# Reshaping a nanobody against a bacterial nucleotidyltransferase domain

The target was a bacterial polymerase beta nucleotidyltransferase domain-containing protein, and the sequence used may represent just one domain of it. The binder was a nanobody, numbered here sequentially along its chain rather than by an antibody convention.

Target sequence: MSDLKQKLQTAAPIVFEQTPVLFAYLYGSHVKGLSHPFSDLDVAIFVEGLDTKACLDLELSLALRIDENLDHVVQSEVRVLNHLPLVVKGRILGEAQLIFSRAEDKRIEFETQVRKAYFDFLPVIHQYQNTYREKALSV

Starting nanobody: QVQLQESGGGLVQPGGSLRLSCAASGTSIRLLTWGWYRQAPGKERELVASINFLGRTTYAESVEGRFTISRDNVKNTLYLQMNSLKPEDTAMYYCRDEGRPSWGQGTQVTVSS

In silico complex, binder last:
Amino acid sequence: MSDLKQKLQTAAPIVFEQTPVLFAYLYGSHVKGLSHPFSDLDVAIFVEGLDTKACLDLELSLALRIDENLDHVVQSEVRVLNHLPLVVKGRILGEAQLIFSRAEDKRIEFETQVRKAYFDFLPVIHQYQNTYREKALSV
Amino acid sequence: QVQLQESGGGLVQPGGSLRLSCAASGTSIRLLTWGWYRQAPGKERELVASINFLGRTTYAESVEGRFTISRDNVKNTLYLQMNSLKPEDTAMYYCRDEGRPSWGQGTQVTVSS
């Protein structure tokens, strides 16, 4: 797992530097040490303003590019972060490891904004979970 | 799957012109950085021309002013316009996604009188 992460970090300039990607993270089971032989390699990217179709095309193209640079030992899944729900962004950033950045000022701004919003939202999530647990117990 | 189809090579006299094409599927000509490379018999592959995702181009010194890289984002196709061809331009020409290690089959360009 750390060997695969190291290989990805070494390949990251080749994969990302000449693309619309501003910064990228590794997350998911490979970061948490929960990977299986068939676990996907989960990569999150932040891009310069692209429409939905361009984002999808980039996600697919970069997944194939990553897999080839890693000799197809895993299958990669690439997700654009830009328009994901706050809860998803917050979860990803909570476990993410940075693997590429060409725009550190924008990365810091993004992470700061998501973390501030996610911490403000956490009490609401906990109230929702507590209401659900209370309903399940009152049955 | 990425599929690249180079075409447009052939036999041409010195001073002539050719236009190479690289039709791509499973990848994006618009969103990524692409290059044309060539390899003459017994020589290393060399970068001939490059176009990045912003549309900026670079050229090998040996072809600058004679060759032009371009793309058609609607057709998802990369081009190399080669003018004022010389015998030393004789080579197998390849298009390549700069972020992938793989190579296609290429298209042969032969400049001979």

The site combined a helical surface, running from target Ala54 to Asn69, with a neighboring loop containing Gln18, Thr19 and Pro20. The nanobody met it with all three of its binding loops, CDR1, CDR2 and CDR3.

Every structure and outcome was computed rather than measured, with effects judged by comparing modelled interfaces. Each candidate was built from and compared with the template, meaning the best design up to that point. All replacements were in the nanobody.

## 1. G99D

The first replacement put aspartate at Gly99 in CDR3, whose backbone hydrogen-bonded to target Asn69. What G99D did, basically, was sharply reduce predicted binding.

The candidate could not be placed reliably on the target, so its contacts were unknown. Glycine fits tight spaces and permits unusual backbone angles, and aspartate may have compromised either property.

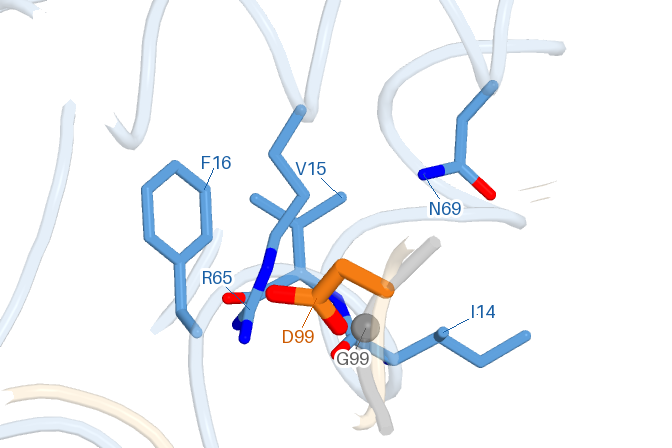
G99D overlaid on the template's pose near target Ile14, Arg65 and Asn69, with the old side chain gray, the new one orange and target residues blue. The close-ups each come from a single predicted structure, whose polar contacts are dashed; the description keeps to bonds found in a majority of the models.

## 2. G99I

This candidate gave the same glycine, with its backbone bond to target Asn69, a branched hydrophobic side chain. Checked computationally, G99I looked like a major downgrade.

Again, no trustworthy binding arrangement emerged. Because charged and nonpolar replacements fared alike, the likelier problem was space or backbone geometry rather than charge.

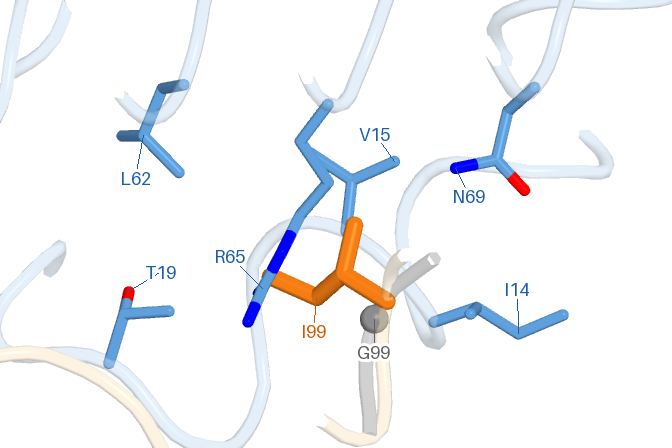
G99I overlaid on the template's pose near target Ile14, Leu62, Arg65 and Asn69.

## 3. F53Y and G99D

In CDR2, Phe53 rested against target Gln18, Thr19 and Pro20. Its replacement with tyrosine was paired with aspartate at Gly99, the partner of target Asn69. Relative to the template, the pair was predicted to strongly disfavor complex formation.

The complex was too uncertain to interpret. G99D alone had been enough to cause such a loss, so this candidate said little about tyrosine.

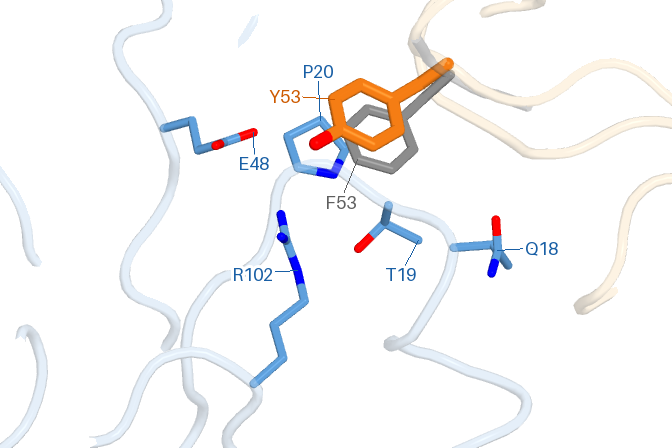
F53Y overlaid on the template's pose near target Gln18, Pro20, Glu48 and Arg102.

## 4. F53Y

Here the only change was a hydroxyl added to Phe53, the ring lying against the target's Gln18 to Pro20 loop. In the F53Y candidate, the nanobody's predicted hold on the target was much stronger, and it became the template.

Tyr53 kept the packing and added a hydrogen bond to target Arg102. Tyrosine probably suited this spot because it offered both a flat ring for the loop and a polar tip for the residue beyond.

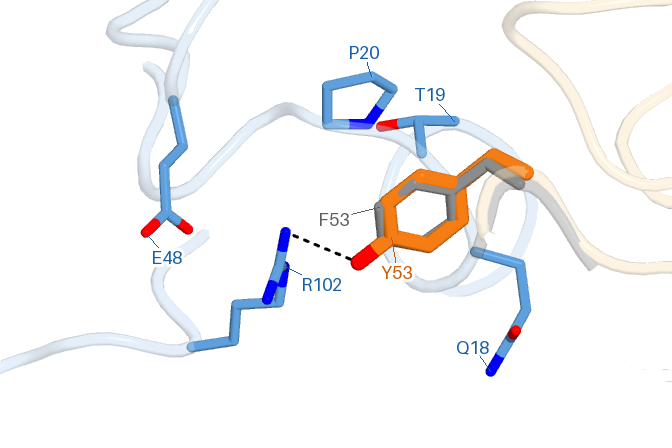
F53Y beside target Gln18, Thr19, Pro20, Glu48 and Arg102.

## 5. S28T and E98L

Ser28 in CDR1 only grazed target Ser61, and Glu98 in CDR3 only grazed target Ile14. With threonine and leucine in their places, the modelled grip was tighter than before, and both replacements entered the template.

Thr28 made a backbone hydrogen bond to Ser61, while Leu98 lightly brushed Ile14 and target Arg65. Elsewhere, nanobody Asn52 and Tyr53 gained hydrogen bonds to target Gln18 and Glu48, respectively. Nanobody Val2 lost its packing against target Leu64, as did Leu31 against target Asp57. The interface seemed to have resettled, and neither replacement could be credited alone.

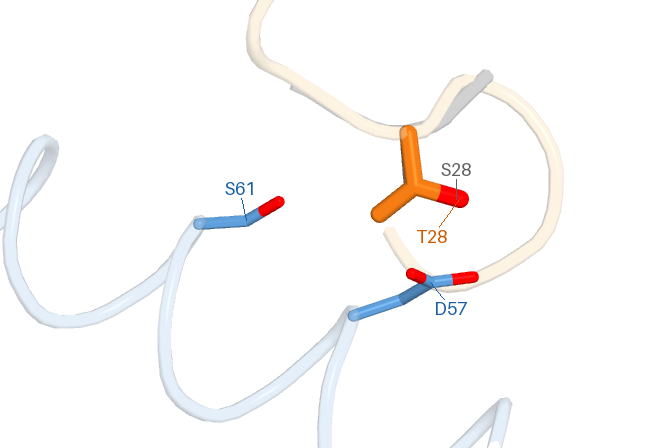
S28T beside target Asp57 and Ser61.

## 6. S102A

Ser102 in CDR3 had been hydrogen-bonded to target Glu68, and alanine removed its hydroxyl. In the prediction, S102A basically left binding as it was, so the template kept serine.

Ala102 made only glancing contact with Glu68. The lost bonding was apparently worth little, perhaps because water could serve the glutamate equally well.

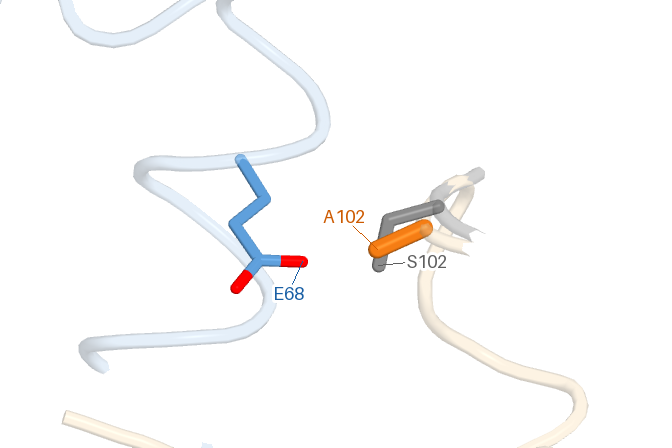
S102A beside target Glu68.

## 7. D97E

Asp97 in CDR3 formed a salt bridge with target Arg65. Glutamate retained the charge on a side chain one carbon longer. On computational inspection, D97E looked like a severe downgrade and was dropped.

No dependable pose was obtained. The salt bridge plausibly required aspartate's shorter reach, since the same charge was not enough.

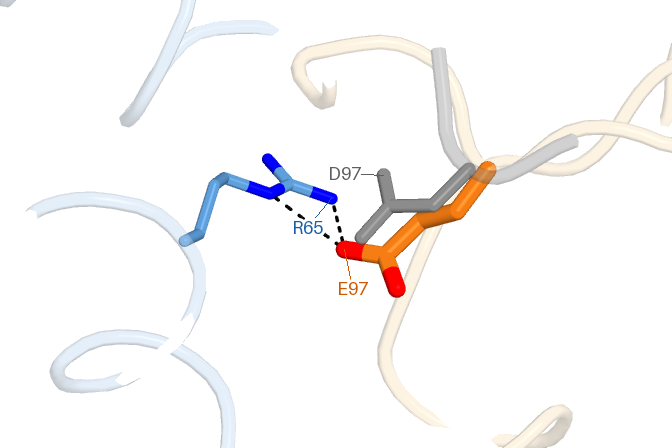
D97E beside target Arg65.

## 8. G26S and Y53R

Gly26 in CDR1 had marginal contact with target Leu64. Tyr53 lay against target Gln18, Thr19, Pro20 and Glu48, hydrogen-bonding to Glu48 and Arg102. Relative to the template, G26S with Y53R seemed in the model to heavily disfavor complex formation, and neither was kept.

The candidate's placement was uncertain. Arginine removed the ring and may have been repelled by Arg102, but serine could also have distorted CDR1, and the two effects could not be separated.

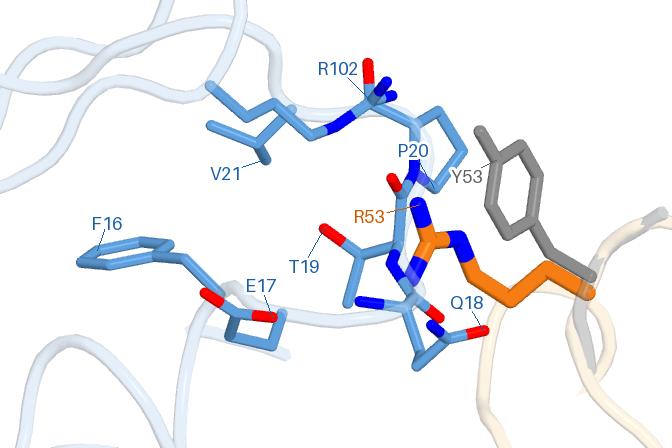
Y53R overlaid on the template's pose near target Gln18, Thr19, Pro20 and Arg102.

## 9. Y53F and L98Q

This candidate removed the Tyr53 hydroxyl, which bonded to target Glu48 and Arg102, and put glutamine at Leu98, which skimmed target Ile14 and Arg65. Its predicted hold on the target was much weaker, and the template stood.

Phe53 still covered Gln18, Thr19 and Pro20 but made neither hydrogen bond, while Gln98 only brushed Ile14. Given candidate 4, the missing hydroxyl was the likelier cause, although glutamine may have contributed.

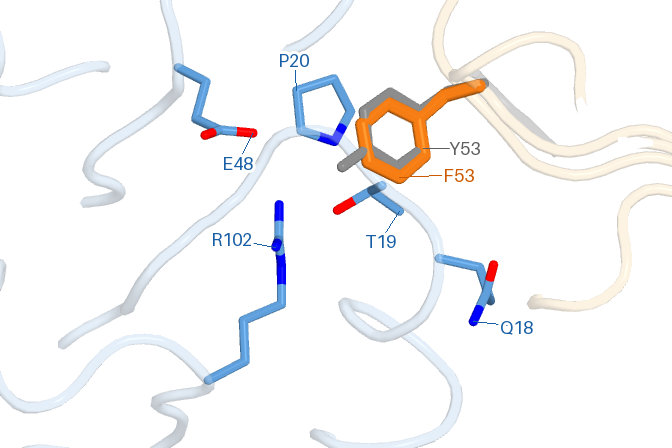
Y53F beside target Gln18, Thr19, Pro20, Glu48 and Arg102.

## 10. L31S

Leu31 in CDR1 nestled against target Ala54 and Leu58, and serine made it small and polar. The L31S candidate's computed grip was far looser than before, so leucine stayed.

Ser31 made only faint contact with those residues and with target Thr19 and Pro20. It was probably too short and polar to cover this hydrophobic patch, where leucine could exclude water.

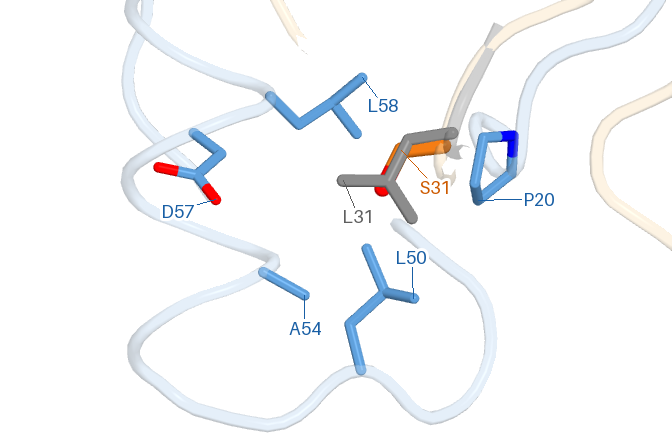
L31S beside target Pro20, Ala54 and Leu58.

## 11. T33H

Thr33 in CDR1 packed against target Gln18 and hydrogen-bonded to its backbone. What the change to histidine did was boost predicted binding, and T33H was carried forward.

His33 retained the packing without the hydrogen bond, so the contacts did not explain the gain. Its broad ring may simply have fitted the glutamine better.

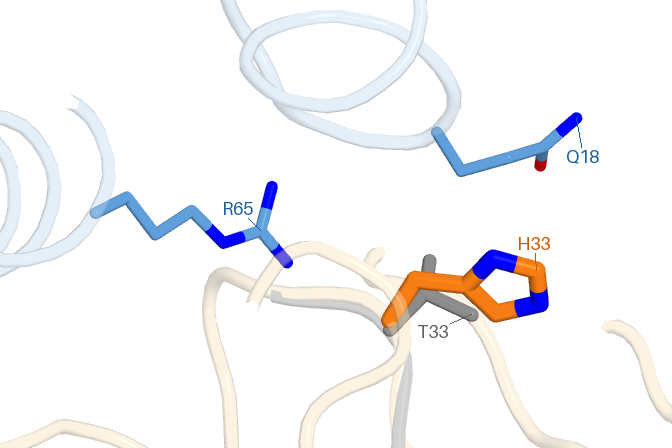
T33H beside target Gln18 and Arg65.

## 12. L32I

Leu32 in CDR1 sat against target Thr19 and Arg65. Isoleucine has the same size but branches closer to the backbone. Once modelled, L32I looked like a large downgrade and was set aside.

Ile32 kept both partners, and nanobody Leu31 and Asp97 even gained packing against target Asp57 and Arg65, respectively. These contacts did not account for the loss, though the shifted branch may have strained the loop.

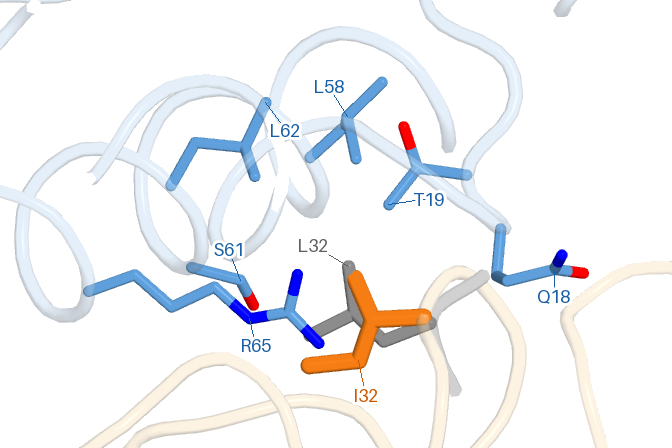
L32I beside target Thr19, Leu58, Leu62 and Arg65.

## 13. R100V

Arg100 in CDR3 lay along target Arg65 and Glu68 and formed a salt bridge with the latter. Relative to the template, R100V was predicted to leave complex formation essentially unaffected, and arginine remained.

Val100 packed against both residues without the salt bridge. Packing may therefore have mattered more than charge here, or arginine's attraction to Glu68 may have been offset by repulsion from Arg65.

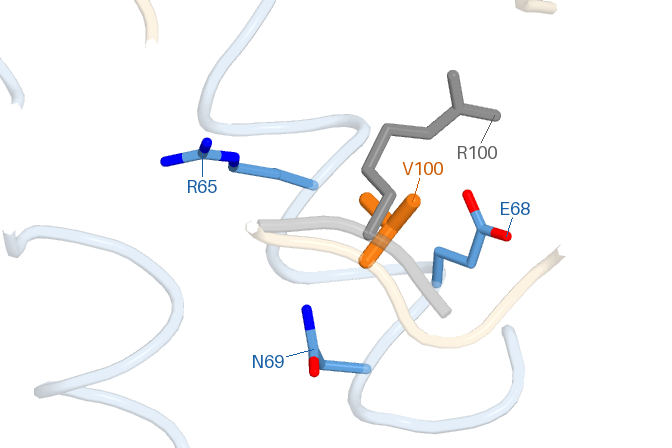
R100V beside target Arg65, Glu68 and Asn69.

## 14. N52G

Asn52 in CDR2 both packed against and hydrogen-bonded to target Gln18. In the N52G candidate, the modelled hold on the target was weaker, so asparagine was retained.

Gly52 scarcely reached Gln18. Asparagine's amide can donate and accept hydrogen bonds, making it a natural partner for glutamine, and losing that side chain probably explained the decline.

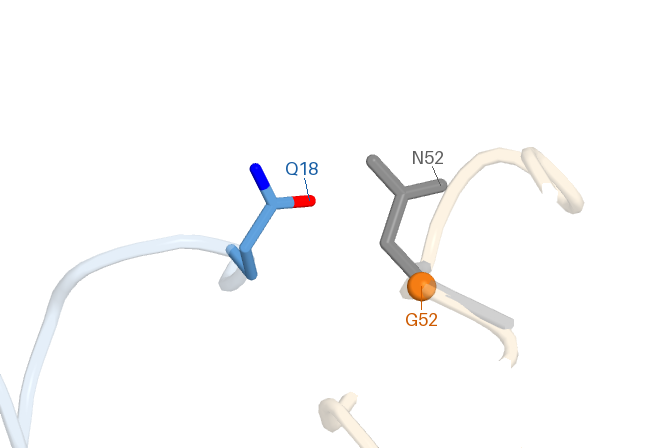
N52G beside target Gln18.

## 15. L31F

This replacement put a larger aromatic side chain at Leu31, which contacted target Ala54 and Leu58. The L31F candidate's predicted grip was much looser than before, and it was not adopted.

Phe31 kept Ala54 and reached target Pro20 and Leu50, but no longer packed against Leu58. Both serine and phenylalanine had given up close contact with Leu58, suggesting that the patch needed leucine's size and shape as well as its hydrophobicity.

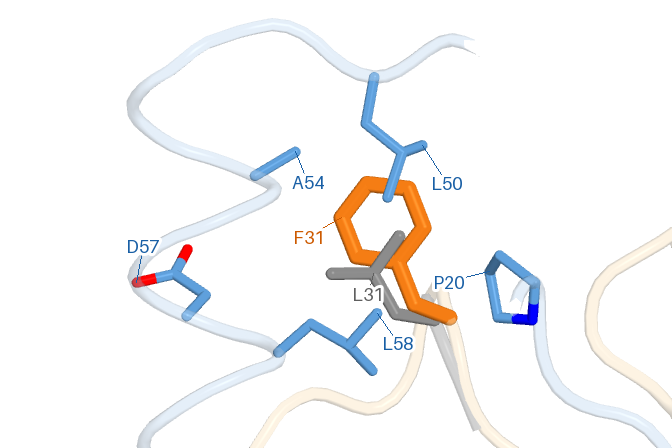
L31F beside target Pro20, Leu50, Ala54 and Leu58.

## 16. T28F

Thr28, whose backbone hydrogen-bonded to target Ser61, was replaced with phenylalanine. The basic effect of T28F was to reduce predicted binding, and the template kept threonine.

Phe28 leaned against target Asp57 and lost the bond to Ser61, while nanobody Arg30 gained a salt bridge with Asp57. The bulky ring may have displaced the loop, and the new contacts apparently did not compensate.

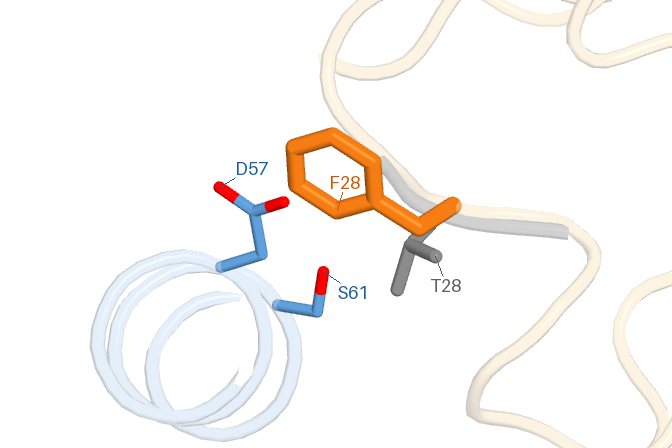
T28F beside target Asp57 and Ser61.

## The resulting design

The best design overall was candidate 11, carrying S28T, T33H, F53Y and E98L. Its interface was modelled with confidence, and it was predicted to bind far better than the starting nanobody.

Final nanobody: QVQLQESGGGLVQPGGSLRLSCAASGTTIRLLHWGWYRQAPGKERELVASINYLGRTTYAESVEGRFTISRDNVKNTLYLQMNSLKPEDTAMYYCRDLGRPSWGQGTQVTVSS

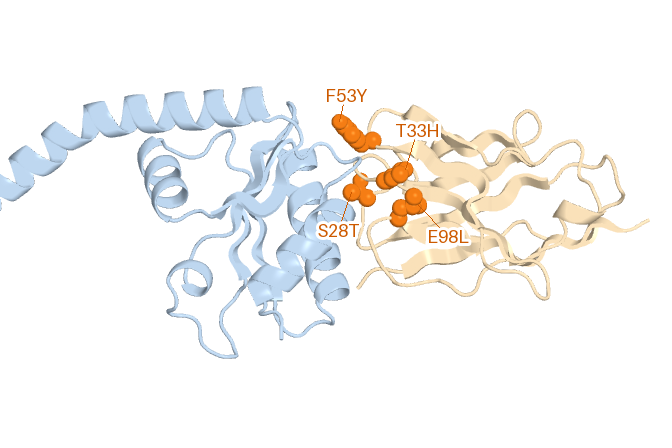
The final complex, with the target pale blue, the nanobody pale orange and side chains that differ from the start shown as orange spheres.

## What this target wanted from a binder

Around the target's Gln18 loop, the predictions favored ring packing combined with polar contacts. Nanobody Tyr53 gave the largest gain, covering the loop while bonding to target Glu48 and Arg102. Asn52 supplied an amide for Gln18, and histidine was preferred to threonine at position 33.

Along the helical surface, they favored precise fit: nanobody Leu31 against target Ala54 and Leu58, Leu32 against Thr19 and Arg65, the short acidic Asp97 paired with Arg65, and Gly99 beside Asn69. Thr28 and Leu98 helped as a pair, with their separate contributions unresolved. Nanobody positions 100 and 102, facing target Glu68, each tolerated a small nonpolar replacement.

The predictions argued against adding a side chain at nanobody position 99, lengthening Asp97, shrinking or enlarging Leu31, moving the branch of Leu32, stripping Asn52 or placing a bulky ring at position 28. Even chemically conservative replacements were costly where the fit appeared to be exact.